Nanobody mutants against a DUF488 domain-containing protein

Target, a DUF488 domain-containing protein: MNIQCKRVYDPKSESDGYRVLVDRLWPRGIKKTDLALDEWDKTVSPSTELRKLFHAEQIDFAHFSELYREELASHKDEGERLAKIARQQTLTLLYSAKNSQQNHAIVLAQWLRTL

Starting nanobody and first parent, numbered sequentially along the chain: QGQLVESGGGLVQPGGSLRLSCADAGDTYGVILKAWYRQAPGKERELVARIYSDGGIFYADFVKGRFTISRDNAKSTLYLQMNSLKPEDTAMYYCARLQYLRGRLPYKWYWGQGTRVTVSA

All structures and effects here are computed predictions, with nothing measured in a laboratory.

1. What does Y52T/Y100R do? Binder Y52, in CDR2, lies against target I59 and H63 and hydrogen-bonds to the D60 backbone, while Y100, in CDR3, grazes target E70. Result: Predicted binding is greatly reduced, and the nanobody cannot be placed reliably. Threonine may be too short to replace the ring, though neither substitution is isolated here.

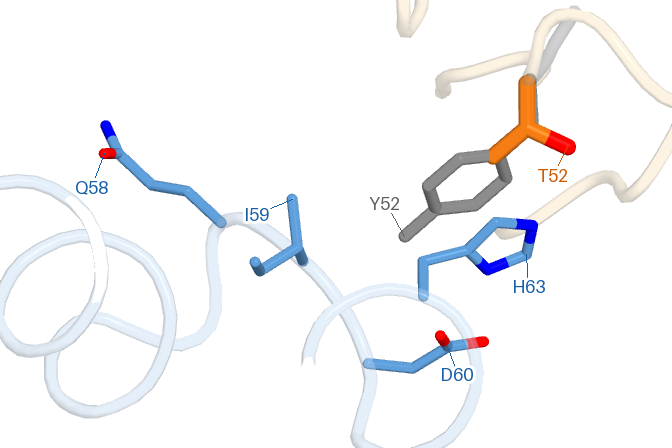
Y52T on the parent's pose near target I59, D60 and H63, with the old side chain gray, the new one orange and target residues blue. Throughout, dashed lines are the polar contacts of just the one model drawn; the discussion ignores those that don't recur across predictions.

2. In CDR2, binder R50 hydrogen-bonds to the backbone of target loop residues E57 and Q58, and D54 to target H63. How does R50L/D54S fare? Result: It comes out far behind in the prediction, with no dependable pose. Leucine's side chain cannot hydrogen-bond, and serine may not reach H63.

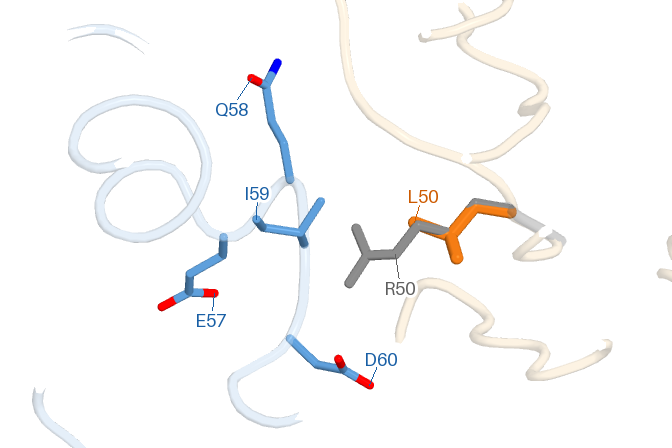
R50L on the parent's pose, beside target E57 and Q58.

3. Binder L105, in CDR3, has no consistent target contact. What follows from L105F? Result: Predicted binding is essentially unchanged, and the parent stays. The ring only brushes target E49, probably too lightly to matter.

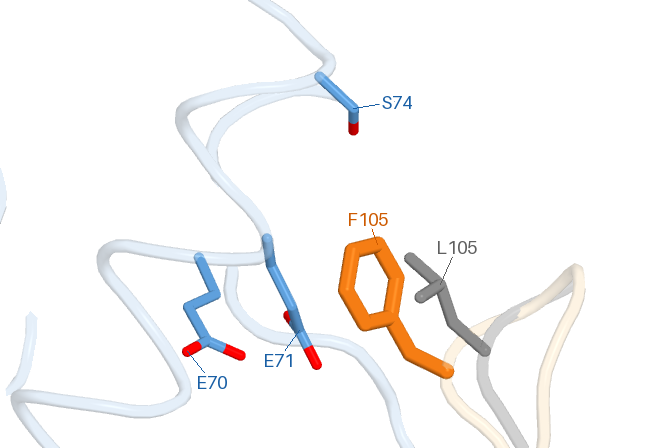
L105F with target E70, E71 and S74.

4. Binder I32, in CDR1, rests on target L67, while R50 and D54 bond to the target's loop backbone and H63. What about I32L/R50D/D54P? Result: The combination is predicted to be severely damaging, and its placement is uncertain. Aspartate may be repelled by the acidic loop, and proline could distort CDR2.

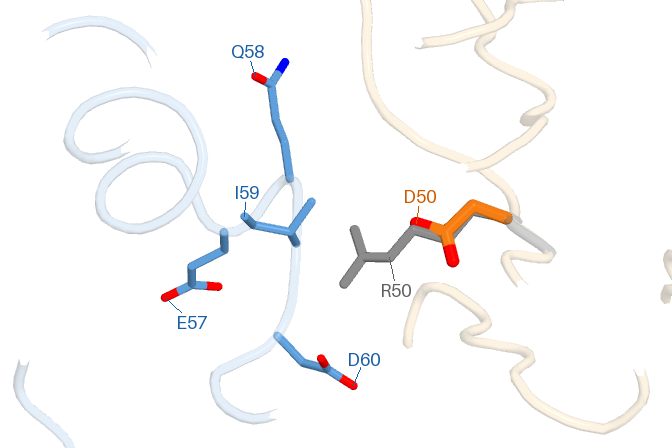
R50D on the parent's pose, facing target E57 through D60.

5. Binder Y107, in CDR3, nestles among target helix residues E49, L50, L53 and L67 and hydrogen-bonds to E71. What happens with R50Q/Y100I/Y107H, which also replaces the loop-binding arginine and the tyrosine near target E70? Result: The mutant underperforms badly in silico, without a trustworthy pose. Shorter side chains at 50 and 107 plausibly weaken both sites.

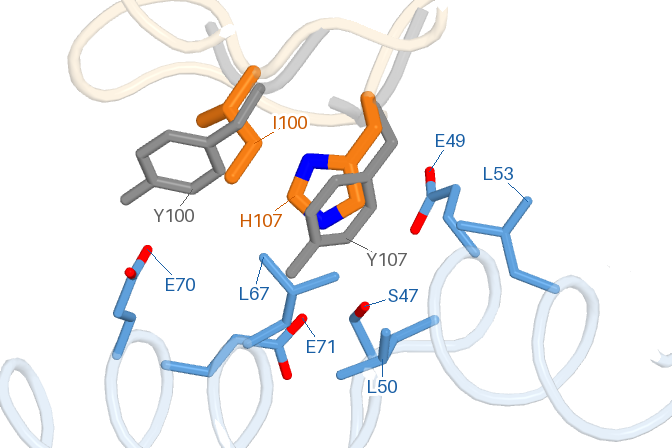
Y107H and Y100I on the parent's pose, near target L53, L67, E70 and E71.

6. Can R50N/D54T stand in for the binder's hydrogen bonds to the target's loop backbone and H63? Result: Predicted binding is sharply reduced, and no clear arrangement emerges. Both replacements are polar, so reach, shape or charge probably matters too.

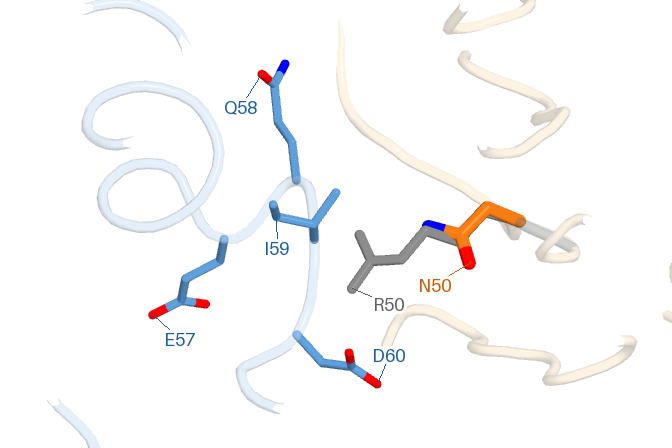
R50N on the parent's pose, next to target E57 and Q58.

7. What does Y107R alone do where the binder's tyrosine meets the target's leucines and E71? Result: It comes out behind in the prediction, with its docking unresolved. Arginine might suit the nearby glutamates, but likely covers the leucines less well than an aromatic ring.

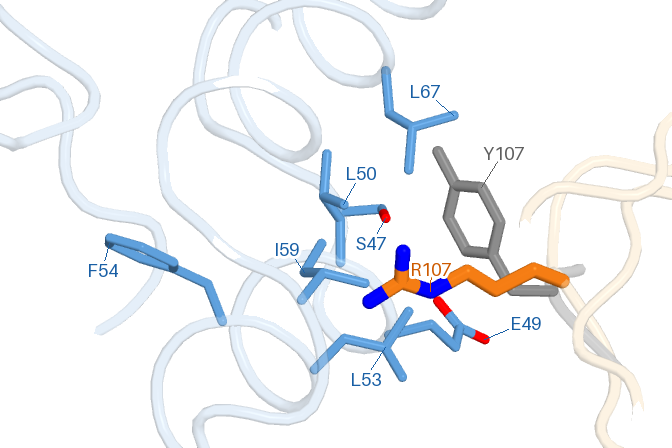
Y107R on the parent's pose, among target E49, L50, L53 and L67.

8. Binder F58, in CDR2, makes no lasting target contact. How does F58Q compare? Result: It outperforms the parent in silico and takes its place. The binder's new Q58 hydrogen-bonds to target D60, suggesting that an amide suits this acidic loop better than a nonpolar ring.

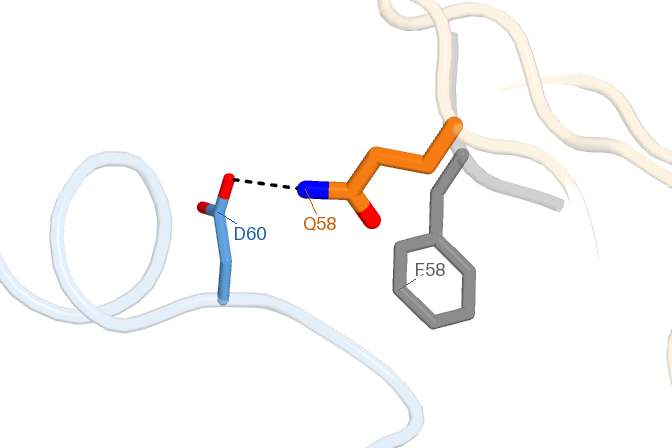
F58Q with target D60.

9. Binder R50 now bonds to the target's E57 backbone and leans on target Q58, while Y52 still meets target I59, D60 and H63. What is the effect of R50H/Y52R? Result: The pair is predicted to be highly damaging, leaving no reliable pose. Histidine may lack the reach needed at 50, and arginine the ring used at 52.

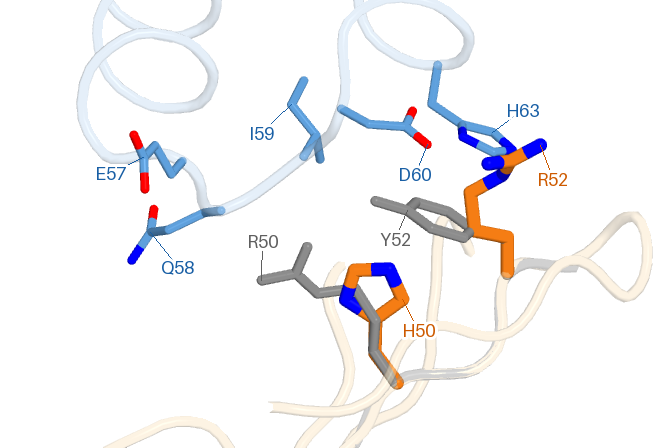
Y52R and R50H on the parent's pose, with target E57 through D60 and H63.

10. Binder D54 contacts target H63 near the like-charged E66, L105 skims target E71, and Y107 covers the target's leucines. How does D54L/L105T/Y107E perform? Result: It falls far behind in the prediction, and its contacts are uncertain. Likely costs include a lost bond to H63 and a carboxylate facing leucines and glutamates.

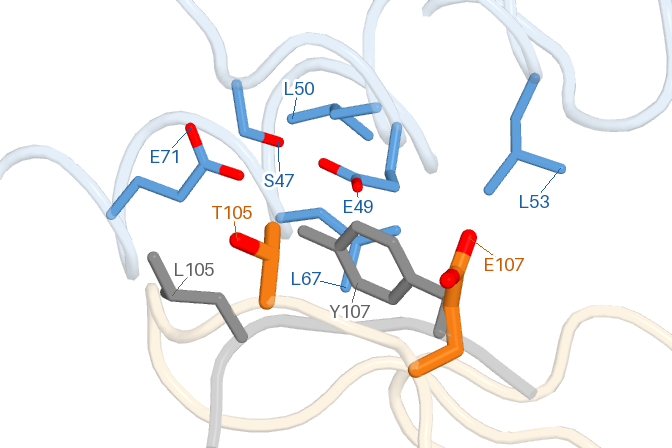
Y107E and L105T with target E49, L50, L53, L67 and E71.

11. Binder I32 and Y107 both press against target L67. What does I32L/Y107H do? Result: Predicted binding is much reduced, with no convincing placement. A differently branched side chain and a smaller, more polar ring may fit this hydrophobic patch poorly, but their effects cannot be separated.

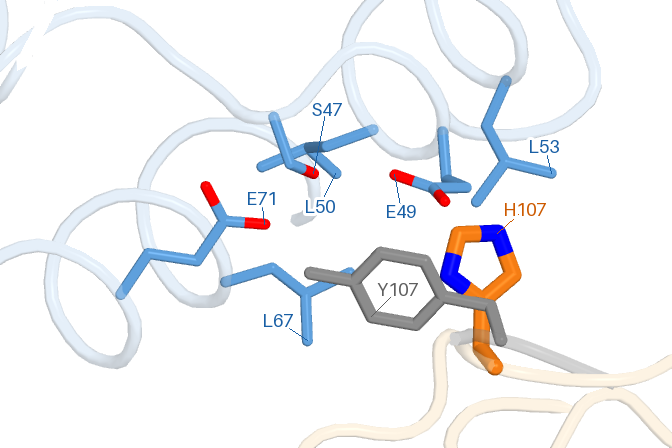
Y107H on the parent's pose, near target L50, L53, L67 and E71.

12. Binder G30 (CDR1) and P106 (CDR3) lack regular target contacts, while binder Q58 bonds to target D60. What comes of G30V/Q58N/P106K? Result: The set is predicted to be tolerated, about level with the parent, which is kept. V30 finds no steady partner, N58 only grazes target D60, and K106 brushes target E49. Small losses and gains may cancel.

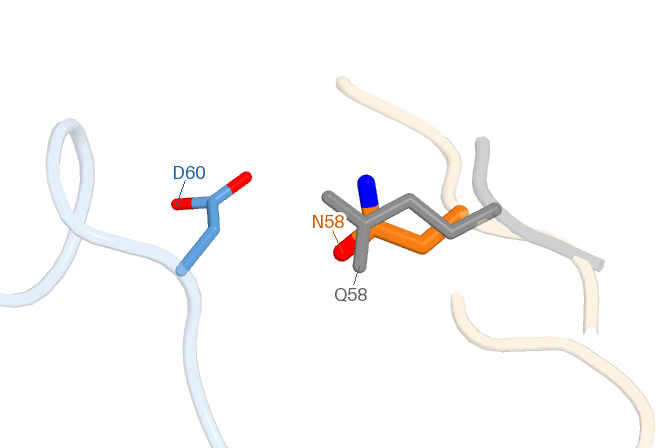
Q58N with target D60.

13. Binder W109, in CDR3, lies against target Q58, while R50 and D54 engage the target's loop and H63. How does R50Q/D54I/W109P fare? Result: It underperforms heavily in silico and cannot be docked with confidence. Lost hydrogen bonds, the missing indole or a proline-constrained backbone could each contribute.

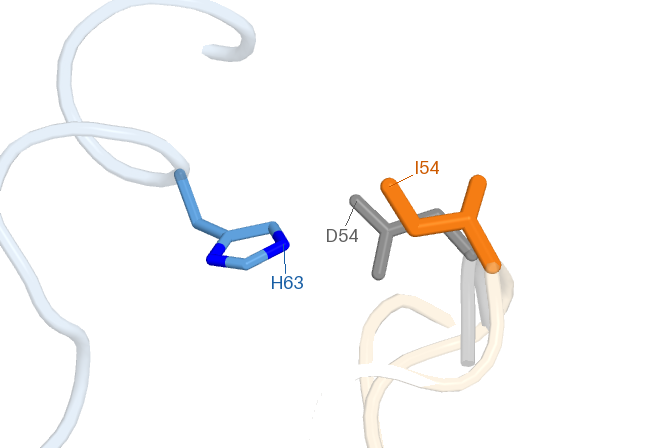
D54I on the parent's pose, beside target H63.

14. Binder L33, in CDR1, lightly touches target Q58 and I59, and L98, in CDR3, sits on target L53. What about L33S/L98W? Result: Predicted binding is greatly reduced, and the pose is unsettled. Tryptophan may crowd L53, while serine may remove support beneath the binding loops.

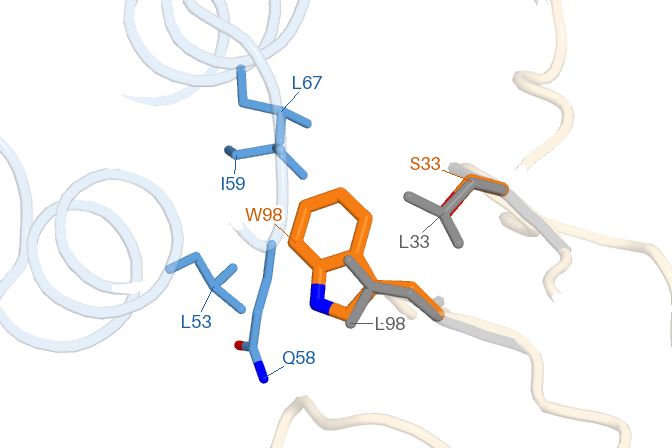
L98W and L33S on the parent's pose, with target L53, Q58, I59 and L67.

15. Binder D54 touches and hydrogen-bonds to target H63 but lies close to the target's negative E66. What does D54Q do alone? Result: It is predicted to be severely damaging, with no dependable placement. Aspartate's short reach or charge apparently matters more at H63 than any repulsion from E66.

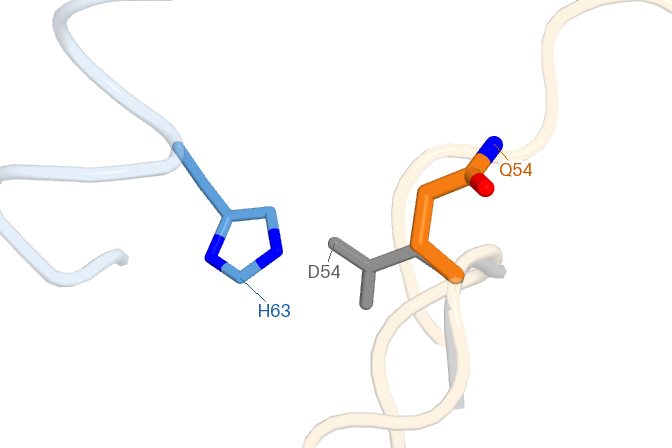
D54Q on the parent's pose, beside target H63.

16. Binder L105 just reaches target E71, and P106 has no steady partner. How does L105F/P106K compare? Result: It comes out ahead in the prediction and becomes the parent. F105 settles against target S74 and K106 against target E49, and the binder's Y107 backbone gains a hydrogen bond to E49. Mutants 3 and 12 each carried one of these substitutions in other backgrounds without a gain, so the pair may cooperate to seat CDR3.

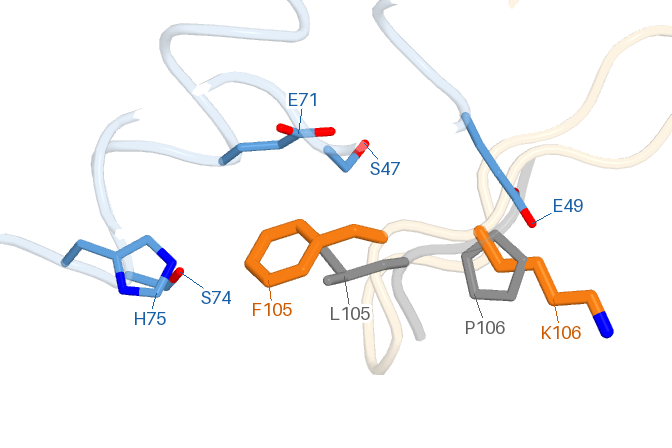
L105F and P106K with target E49, E71 and S74.

17. Binder Y100 makes only glancing contact with target E70 and E71. What follows from Y100R? Result: Predicted binding is improved, and the substitution is carried forward. R100 forms a salt bridge with target E70, binder F105 now rests on E70 too, and R50 regains its bond to the target's Q58 backbone. Charge pairing is the likely benefit. This points to Y52T as the problem in mutant 1, although the parent differed.

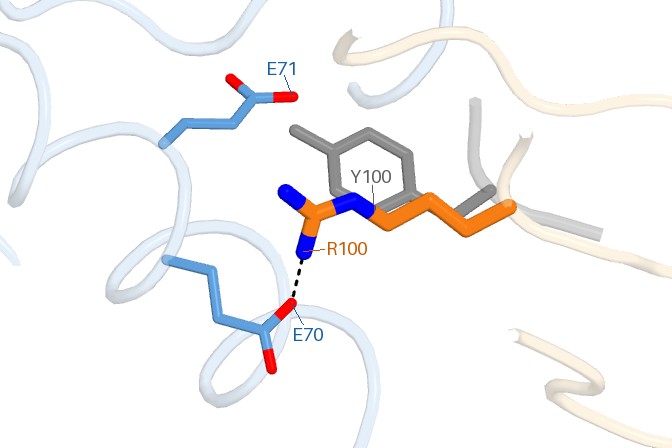
Y100R with target E70 and E71.

18. Binder Y29 (CDR1), G56 (CDR2) and R104 (CDR3) all lack persistent target contacts. What does Y29F/G56V/R104T do? Result: The set is predicted to be advantageous and is kept. V56 lies against target H63, while F29 and T104 remain without steady partners. Added packing may explain the gain, but no mutant isolates it.

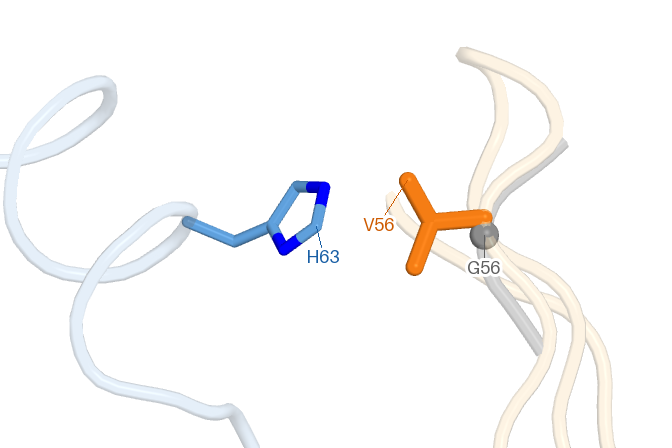
G56V with target H63.

The best design carries Y29F/G56V/F58Q/Y100R/R104T/L105F/P106K and far outperforms the start in silico, with a confidently modelled interface: QGQLVESGGGLVQPGGSLRLSCADAGDTFGVILKAWYRQAPGKERELVARIYSDGVIQYADFVKGRFTISRDNAKSTLYLQMNSLKPEDTAMYYCARLQRLRGTFKYKWYWGQGTRVTVSA

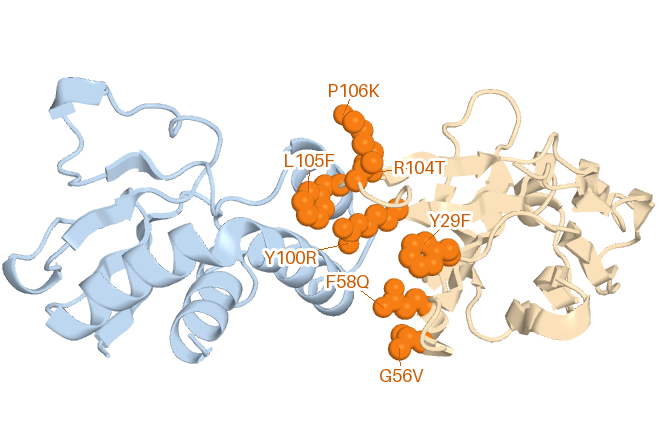
The final complex, with the target pale blue, the binder pale orange and side chains that differ from the start as orange spheres.

The predictions favor a binder whose CDR2 grips the target's E57 to D60 loop and H63. That means arginine at 50 and tyrosine at 52 for bonds to the target backbone, aspartate at 54 for H63, glutamine at 58 for D60, and possibly valine at 56 for extra packing. Binder I32, L98 and the aromatic Y107 cover the target's helical leucines, while W109 meets target Q58.

Along the acidic helices, the predictions favor positive charge, with binder R100 and K106 forming salt bridges to target E70 and E49 in the final model and F105 lying across target E70, E71 and S74. They disfavor glutamine at 54, arginine at 107, and every tested combination that replaces R50, Y52, D54 or Y107. The predicted gains come from keeping that core and changing positions that had little target contact.